Side-chain replacements in an antibody Fv directed at a bacterial TfoX C-terminal domain-containing protein

Target sequence: MPIDTRPVGQLKNIGPTVARRLMEIGVITRQDLEAVGPAAAYRHISANHPGKHLPVCYYLYSLEGALRDQHWNEIPEEVKRTLQEQVV

Starting Fv: VH: QVQLVQSGAEVKKPGASVKVSCKASGYTFTNGLINWVRQATGQGLEWMGWMSPTSGYTGYAQKFQGRVTMTRNTSISTAYMELSSLRSEDTAVYYCARQTSFIDLLKGISRIVWGQGTTVTVSS VL: QSVLTQPPSVSAAPGQKVTISCSGSSSYILNNTIYWYQQLPGTAPKLLIYSNNKRSSGIPDRFSGSKSGTSATLGITGLQTGDEADYYCGTLEAGPIVSWVFGGGTKLTVL

Here is the predicted structure of the unmutated complex.
């Protein structure tokens, strides 16, 4: 199985602003995002933007969906719950 | 330990092309993006574009679109930047710079690693 | 032609503190993380600061970064003659592709 190294900006759910924020923390490719995980990626991004509101659920579900090749709105409820627990 | 070693200085005439190489060592070449930045004498830094070593995808600055081609040979961990239709204004030092992936950041590698630069002189 | 503005030069005596500013629109500064690079004469740039205030590996703590709503600042304390260099701020910029943006650079003279 080839390693998926698509740039993060080409993943589902990932627009230009989120792609930039991922690259700022060293998450360049899908492989990087998989290694970091959505919760840790959100924490690193949030640390770069103190005082700025970055919607937790938007980031978590968009990033998990990017790894699953799924629209963020189609993430299973159990997965959503697990993701939310990882950021508290 | 992590190094980007670039090819030697080039002297070119207007209208020619130049191809600068950037050989990576000390890390997995496919981890991260290779960016190219140039600097004319006494001037600031100018970003030219990036290339993904694994996919070959590129993103070029608008100014260079149509004149620049960024490629790689993964079997020898080498990135290339080719600039065509050279003019005197292209006289500069050309740098490759690695945007380090998260996996390599965990190993303590700097977030940005620069090559030593390649001087390209375009003169009649 | 840079969206990031730096003073062309600053100077200070050895042992003193100096700051170098990097200005843009408040929304631009707020929404983007700031990198700082040092370029010693005749050498490639070297990353000093990333993510506004985090030092790159091997950078001593007399180099610091901060960001407020209108600008970012590189601080250098205990100034040494070896700190004489050009200093650039930079960002990543979102668009059809993610690009690198540099300030115009600041020449630091140690007198």
């Amino acid at each position: 199985m080839p390693i998926d190294t698509r740039p993060v900006g080409q993943l589902k759910n990932i627009g230009p602003t989120v792609a930039r924020r991922l690259m700022e923390i060293g998450v360049i490719t899908r492989q990087d995002l998989e290694a970091v995980g959505p919760a840790a990626a959100y924490r690193h991004i949030s640390a770069n933007h103190p005082g700025k509101h970055l919607p937790v659920c938007y980031y978590l579900y968009s990033l998990e969906g990017a790894l699953r090749d799924q629209h963020w709105n189609e993430i299973p409820e159990e997965v959503k719950r697990t993701l939310q627990e990882q950021v508290v | 330990q992590v190094q980007l070693v670039q090819s030697g200085a080039e002297v070119k005439k207007p209208g020619a092309s130049v191809k600068v190489s950037c050989k990576a060592s000390g890390y997995t070449f496919t981890n991260g993006l290779i960016n190219w930045v140039r600097q004319a004498t006494g001037q600031g830094l100018e970003w030219m574009g990036w290339m993904s070593p694994t996919s070959g995808y590129t993103g070029y600055a608008q100014k260079f679109q149509g004149r620049v081609t960024m490629t790689r040979n993964t079997s020898i961990s080498t990135a290339y930047m080719e600039l065509s239709s050279l003019r005197s204004e292209d006289t500069a030092v050309y740098y490759c710079a690695r945007q380090t992936s998260f996996i390599d950041l965990l190993k303590g590698i700097s977030r940005i690693v620069w090559g030593q630069g390649t001087t390209v002189t375009v003169s009649s | 032609q840079s969206v990031l503005t730096q003073p062309p030069s600053v100077s200070a005596a050895p042992g003193q503190k100096v700051t170098i500013s990097c200005s843009g629109s408040s929304s631009y500064i707020l929404n983007n993380t700031i990198y700082w690079y040092q370029q010693l004469p005749g050498t490639a740039p070297k990353l000093l600061i990333y993510s506004n205030n985090k030092r790159s590996s091997g950078i001593p703590d007399r180099f610091s970064g901060s960001k407020s709503g209108t600008s970012a600042t590189l601080g250098i304390t205990g100034l040494q003659t070896g700190d004489e260099a050009d200093y650039y701020c930079g960002t990543l910029e979102a668009g059809p592709i993610v690009s690198w943006v540099f300030g115009g650079g600041t020449k630091l003279t140690v007198l």

The heavy chain meets target loops around Pro7 and Gly26 and the helix bearing Val36. The light chain covers the helix from Pro16 to Glu24 and reaches Asn48 and Lys52. Antibody residues are marked heavy or light and numbered sequentially along each chain; unmarked residues are the target's. All structures and outcomes here are predictions, not measurements. Each trial is compared with the parent sequence, the best design up to that point, and only favorable trials are carried forward.

(1) Heavy Phe102→Arg / light Ser51→Ala. The CDR-H3 phenylalanine lies against Gly26, Val27, Val36 and His44, with a main-chain hydrogen bond to Gly26; the CDR-L2 serine hydrogen-bonds to Asn48. The pair is computed to be strongly unfavorable. No reliable pose emerges, perhaps because a charge enters a largely nonpolar patch while a bonding hydroxyl disappears.

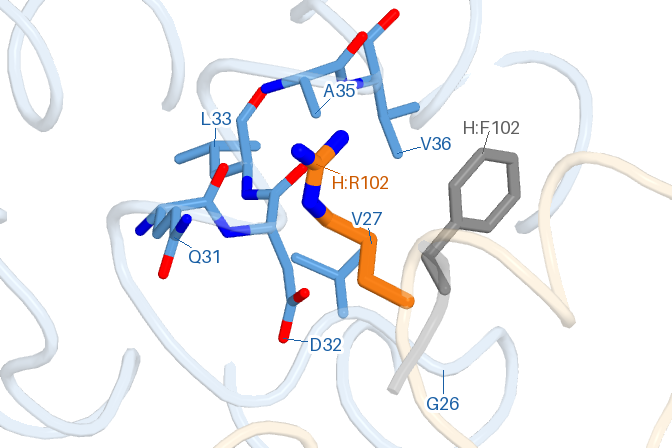
Heavy Phe102→Arg overlaid on the parent pose near Gly26, Val27 and Val36, with the old side chain gray, the new orange and target residues blue. Only one of the repeated predictions is pictured each time, with dashes for its possible hydrogen bonds; a bond that most other predictions lack is treated as absent in the text.

(2) Light Ser51→Phe / light Ala94→Gln. The serine bonds to Asn48, and the CDR-L3 alanine rests on Pro16. This trial is computed to be highly unfavorable, and the Fv cannot be placed with confidence. Either larger side chain may crowd its site.

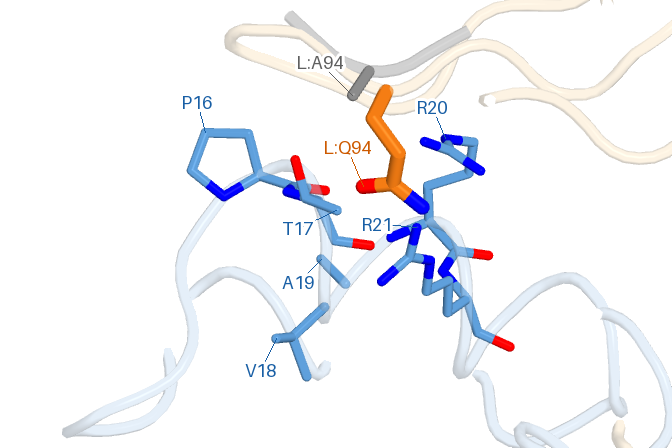
Light Ala94→Gln overlaid on the parent pose beside Pro16 and Arg20.

(3) Heavy Phe102→Leu / light Thr33→Ser / light Gly95→Asp. The phenylalanine covers the Val36 patch, the CDR-L1 threonine bonds to Glu24 and touches Asn48, and the glycine grazes Pro16. Together they are computed to be very unfavorable. The pose is uncertain; reduced packing or the loss of glycine's backbone freedom could contribute.

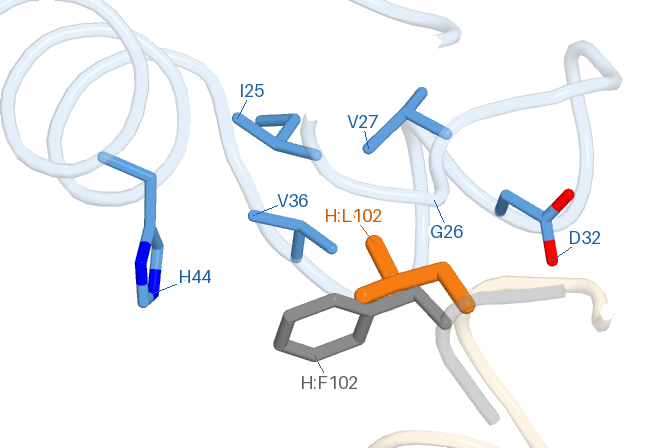
Heavy Phe102→Leu superimposed on the parent pose near Val27, Val36 and His44.

(4) Heavy Ser101→Tyr / light Ser51→His. The first serine skims Gly26, Ile28 and Asp32, while the second bonds to Asn48. A strongly unfavorable outcome is computed, without a dependable structure. Rings may not fit where these small residues sit.

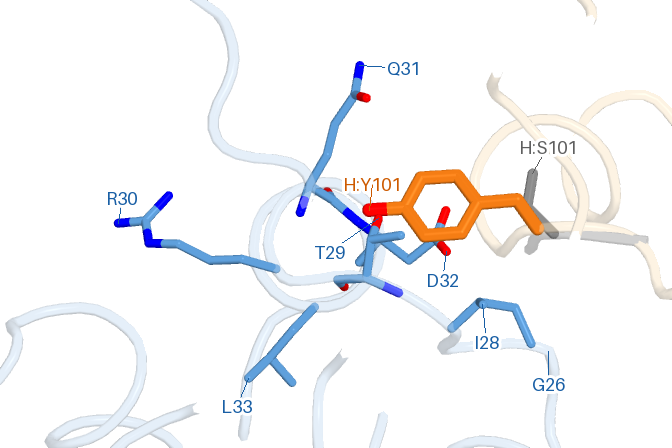
Heavy Ser101→Tyr overlaid on the parent pose near Gly26, Ile28 and Asp32.

(5) Heavy Tyr57→Phe / heavy Ser101→Leu. The CDR-H2 tyrosine leans on Pro7 and Gln10, and the serine again offers only slight contact around Ile28. The combination is computed to be markedly unfavorable. Its contacts are unresolved, though leucine's added bulk seems a likelier cause than tyrosine's lost hydroxyl.

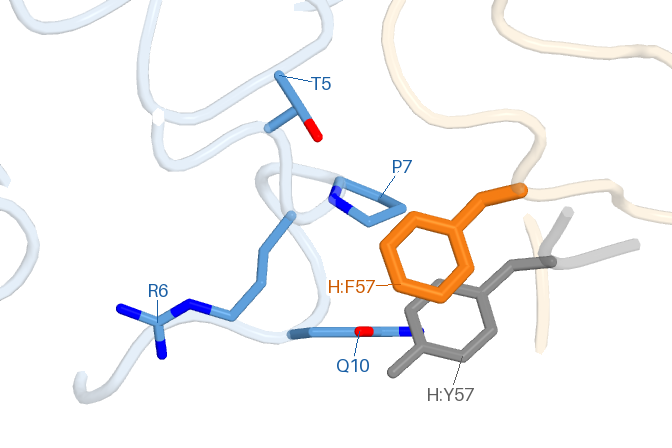
Heavy Tyr57→Phe beside Pro7 and Gln10.

(6) Heavy Leu33→Val / heavy Tyr57→Arg. The CDR-H1 leucine contacts Ile28, and the tyrosine Pro7 and Gln10. The change is computed to be roughly neutral, so the parent sequence stands. Valine scarcely reaches Ile28 and arginine keeps only Gln10; light Ser51 loses Asn48, and light Leu92 loses Glu24. These contacts appear to have some slack.

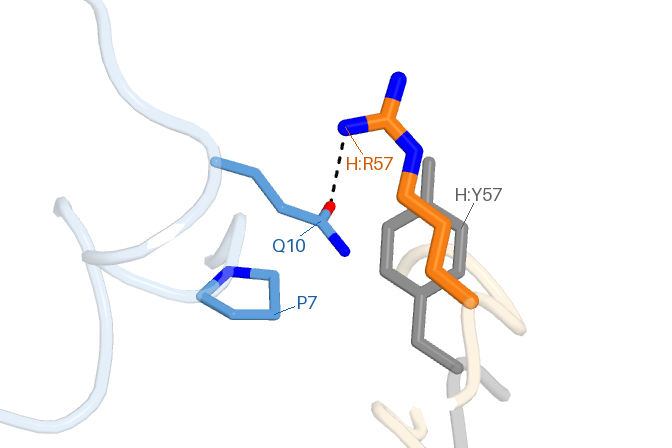
Heavy Tyr57→Arg beside Pro7 and Gln10.

(7) Heavy Thr54→Ala / light Ala94→Arg. The threonine touches and hydrogen-bonds to Thr5, and the alanine meets Pro16. These replacements are computed to be highly unfavorable and give no trustworthy pose. One removes a bonding group, while the other may bring a bulky cation too near Arg20.

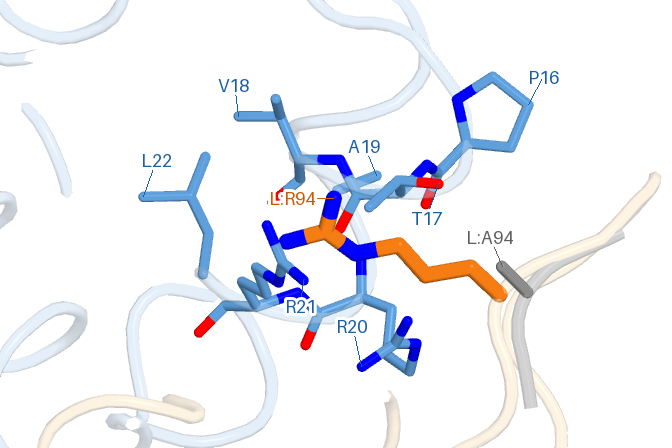
Light Ala94→Arg superimposed on the parent pose near Pro16, Arg20 and Arg21.

(8) Heavy Phe102→Val / light Asn32→His / light Ala94→Ser. The phenylalanine spans Gly26, Val27, Val36 and His44, the asparagine bonds to Arg20, and the alanine touches Pro16. The set is computed to be favorable and becomes the parent sequence. Valine keeps the Gly26 bond and contacts Asp32 and Val36, histidine lies against Arg20, and serine hydrogen-bonds to Arg20 and the Pro16 backbone. Light Asn31 gains packing against Lys52, while heavy Ile103 loses Ala35. The serine's bonds plausibly help, but no replacement can be credited alone.

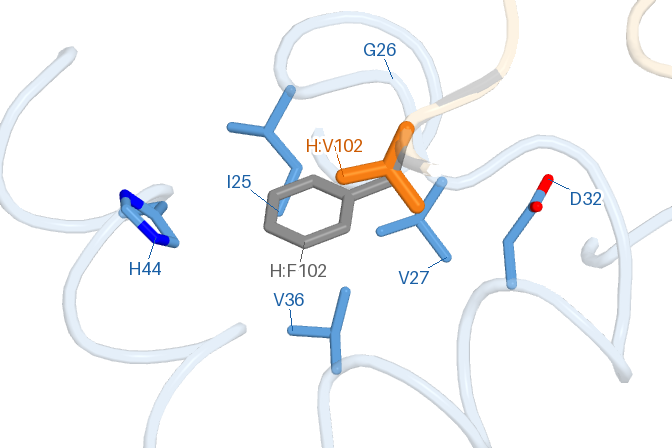
Heavy Phe102→Val among Gly26, Asp32 and Val36.

(9) Heavy Val102→Tyr / light Glu93→Gln. The valine contacts Gly26, Asp32 and Val36; the glutamate only brushes Arg20. The computed result is favorable, and both are retained. Tyrosine preserves the Gly26 bond, spreads across Val27, Asp32, Ala35 and Val36, and bonds to Asp32 through its backbone. Glutamine remains marginal at Arg20. Fuller coverage of the patch is a plausible explanation, though removing the charge may also matter.

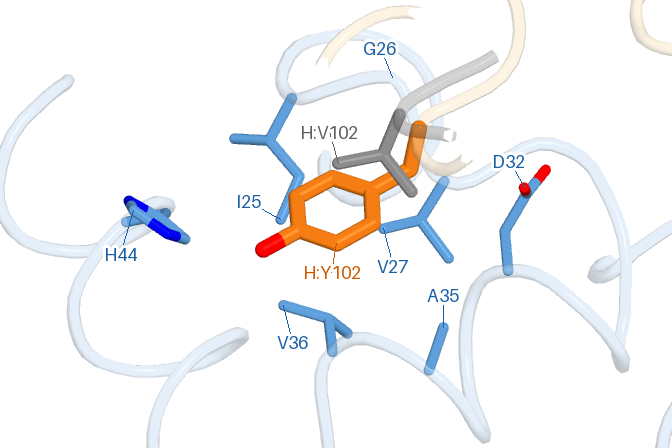
Heavy Val102→Tyr among Val27, Asp32, Ala35 and Val36.

(10) Heavy Gln99→Ile / heavy Tyr102→His. The glutamine sits against Ile28, and the tyrosine covers the Val36 patch. This pair is computed to be strongly unfavorable, leaving the complex ill defined. A more polar ring may suit the patch poorly, or branched isoleucine may distort CDR-H3.

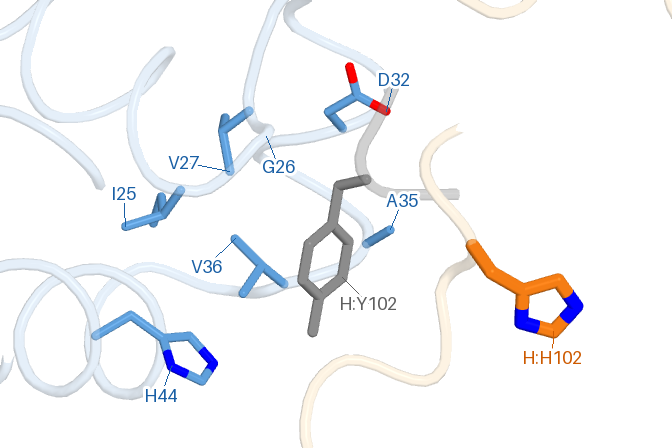
Heavy Tyr102→His overlaid on the parent pose near Gly26, Asp32 and Val36.

(11) Light His32→Leu / light Thr33→Tyr. The histidine rests on Arg20; the threonine contacts Glu24 and Asn48 and bonds to Glu24 through its backbone. The effect is computed to be very unfavorable. No convincing pose results, possibly because tyrosine overfills the space by Glu24 and Asn48.

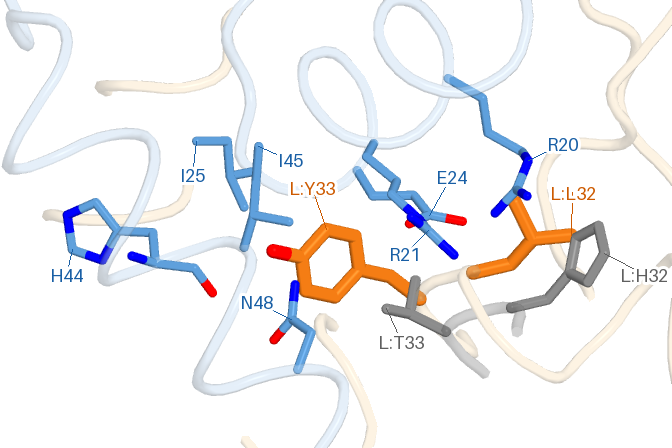
Light His32→Leu / light Thr33→Tyr overlaid on the parent pose near Arg20, Glu24 and Asn48.

(12) Light Gln93→Glu / light Ser94→Tyr. The glutamine grazes Arg20, while the serine bonds to Arg20 and the Pro16 backbone. The trial is computed to be markedly unfavorable. Glutamate stays peripheral, and tyrosine touches Pro16, Ala19 and Arg20 but makes neither hydrogen bond. Light Thr33 also loses its Glu24 bond. Broader packing apparently fails to compensate for these polar contacts.

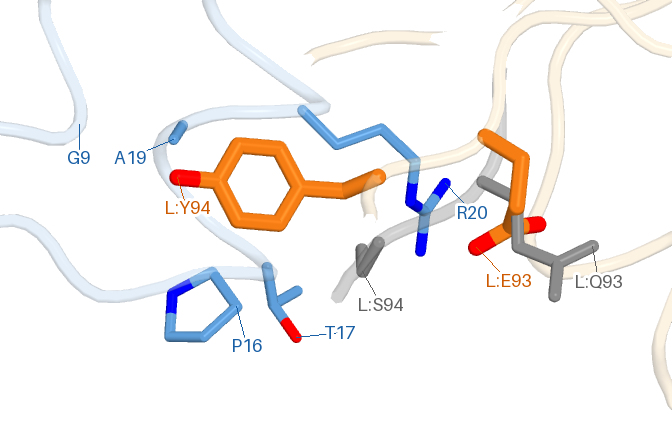
Light Gln93→Glu / light Ser94→Tyr beside Pro16, Ala19 and Arg20.

(13) Heavy Ile103→Leu / light Thr33→Ile / light Val98→Ile. The isoleucine touches Gln31 and bonds through its backbone to Asp32, the threonine meets Glu24 and Asn48, and the valine lies on Arg20 and Met23. The computed effect is highly unfavorable, with no reliable placement. These sites may be sensitive to small changes in shape or polarity.

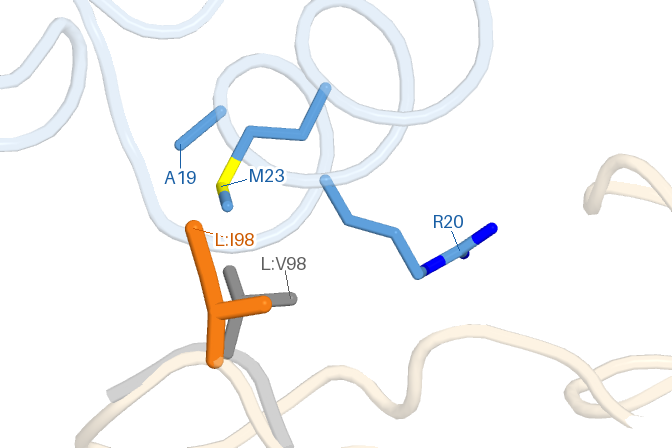
Light Val98→Ile superimposed on the parent pose near Ala19, Arg20 and Met23.

(14) Heavy Ile103→Arg / light Tyr35→Ile. The isoleucine engages Gln31 and Asp32, and the tyrosine just reaches Met23 and Glu24. The pair is computed to be strongly unfavorable. The Fv shifts, with arginine forming a salt bridge to Glu34 and light Ile35 making no persistent contact. The bridge probably cannot repay the disturbance to the original fit.

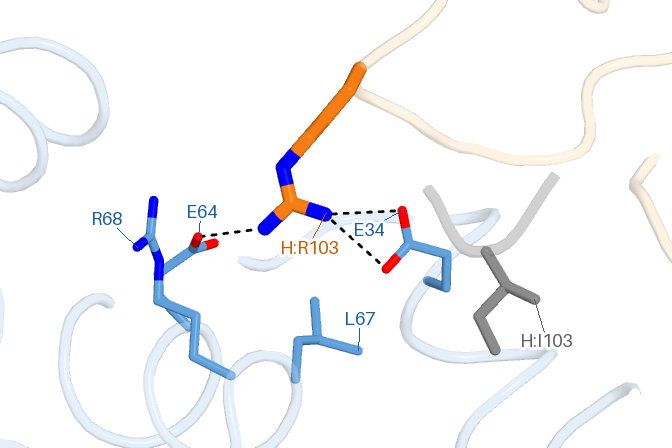
Heavy Ile103→Arg near Glu34 and Glu64, with the parent Fv overlaid on the new pose.

(15) Heavy Ile109→Lys / light Ser94→Ala. The isoleucine has no consistent target contact; the serine bonds to Pro16 and Arg20. A very unfavorable result is computed, and the pose is unresolved. Alanine lacks the bonding hydroxyl, and lysine might unsettle CDR-H3 indirectly.

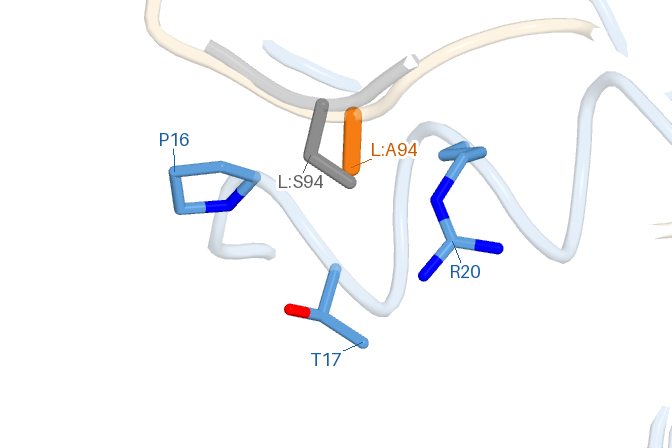
Light Ser94→Ala overlaid on the parent pose beside Pro16 and Arg20.

(16) Heavy Ser52→Ile / light Asn31→Asp. The serine makes no lasting target contact; the asparagine bonds to Lys52 and, through its backbone, to Arg20. Computed to be favorable, this variant becomes the parent sequence. Isoleucine reaches Pro7, Ile28 and Thr29, while aspartate keeps the backbone bond and forms salt bridges with Arg20, Arg21 and Lys52. Added nonpolar contact and complementary charge likely outweigh heavy Tyr102's lost packing against Val27 and Asp32.

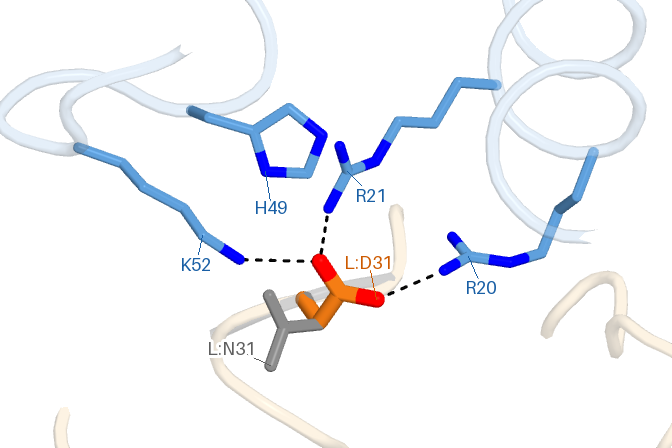
Light Asn31→Asp among Arg20, Arg21 and Lys52.

(17) Heavy Thr100→Ile / light Ser94→Val / light Gly95→Tyr. The threonine skims Gly26 and Ile28, the serine touches Pro16 and bonds to Arg20, and the glycine brushes Pro16. The set is computed to be highly unfavorable. Isoleucine remains marginal, valine touches Pro16 and Arg20 without bonding, and tyrosine finds no stable partner. Heavy Thr54 gains a bond to Thr5, but heavy Arg111 loses its bond to the Glu24 backbone. The losses at Arg20 and Glu24 may dominate.

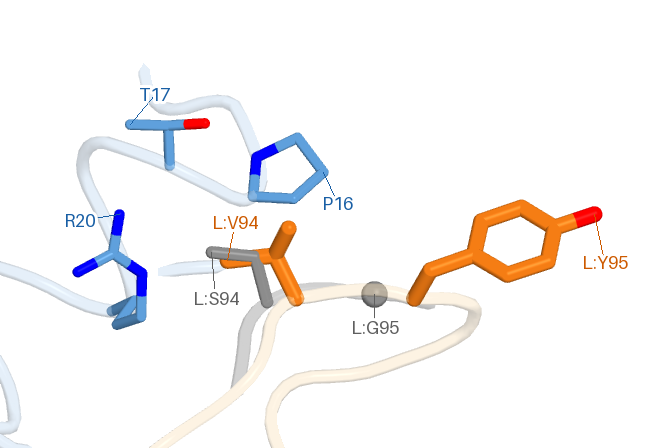
Light Ser94→Val / light Gly95→Tyr beside Pro16, Thr17 and Arg20.

The best design is that of trial 16, computed to be far more favorable than the start. It carries heavy Ser52→Ile / heavy Phe102→Tyr / light Asn31→Asp / light Asn32→His / light Glu93→Gln / light Ala94→Ser.

Final Fv: VH: QVQLVQSGAEVKKPGASVKVSCKASGYTFTNGLINWVRQATGQGLEWMGWMIPTSGYTGYAQKFQGRVTMTRNTSISTAYMELSSLRSEDTAVYYCARQTSYIDLLKGISRIVWGQGTTVTVSS VL: QSVLTQPPSVSAAPGQKVTISCSGSSSYILDHTIYWYQQLPGTAPKLLIYSNNKRSSGIPDRFSGSKSGTSATLGITGLQTGDEADYYCGTLQSGPIVSWVFGGGTKLTVL

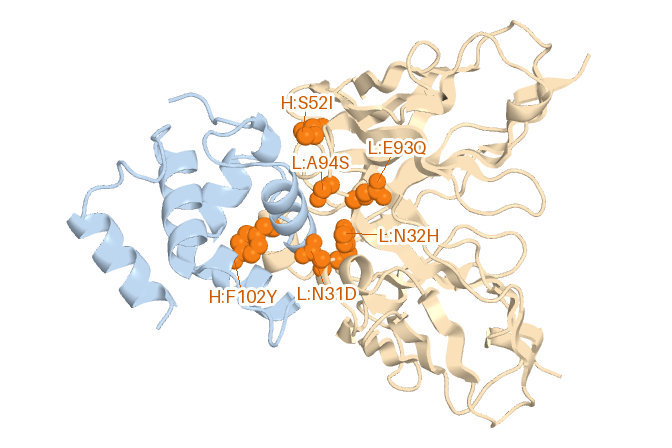
The final complex, with the target pale blue, the Fv pale orange and side chains that differ from the start as orange spheres.

Because every trial combines replacements, preferences at single positions are inferences. Around Arg20, the predictions favor an acidic residue at light 31, a small hydroxyl-bearing one at light 94, and nonpolar packing from light Leu92 and light Val98, alongside light His32 and light Gln93. Facing Glu24 and Asn48, they favor compact polar residues, light Thr33 and light Ser51. On the other side of the site, they favor an aliphatic residue at heavy 52 against Pro7 and Ile28, and tyrosine at heavy 102, covering Val36 with its backbone bonded to Gly26. Phenylalanine and valine are also accommodated there, whereas arginine, leucine and histidine appear only in unfavorable combinations. Heavy 33 and heavy 57 show some tolerance. The predictions weigh against added bulk at heavy 101, light 33, light 51 and light 94, and against replacing light Gly95 or heavy Ile103.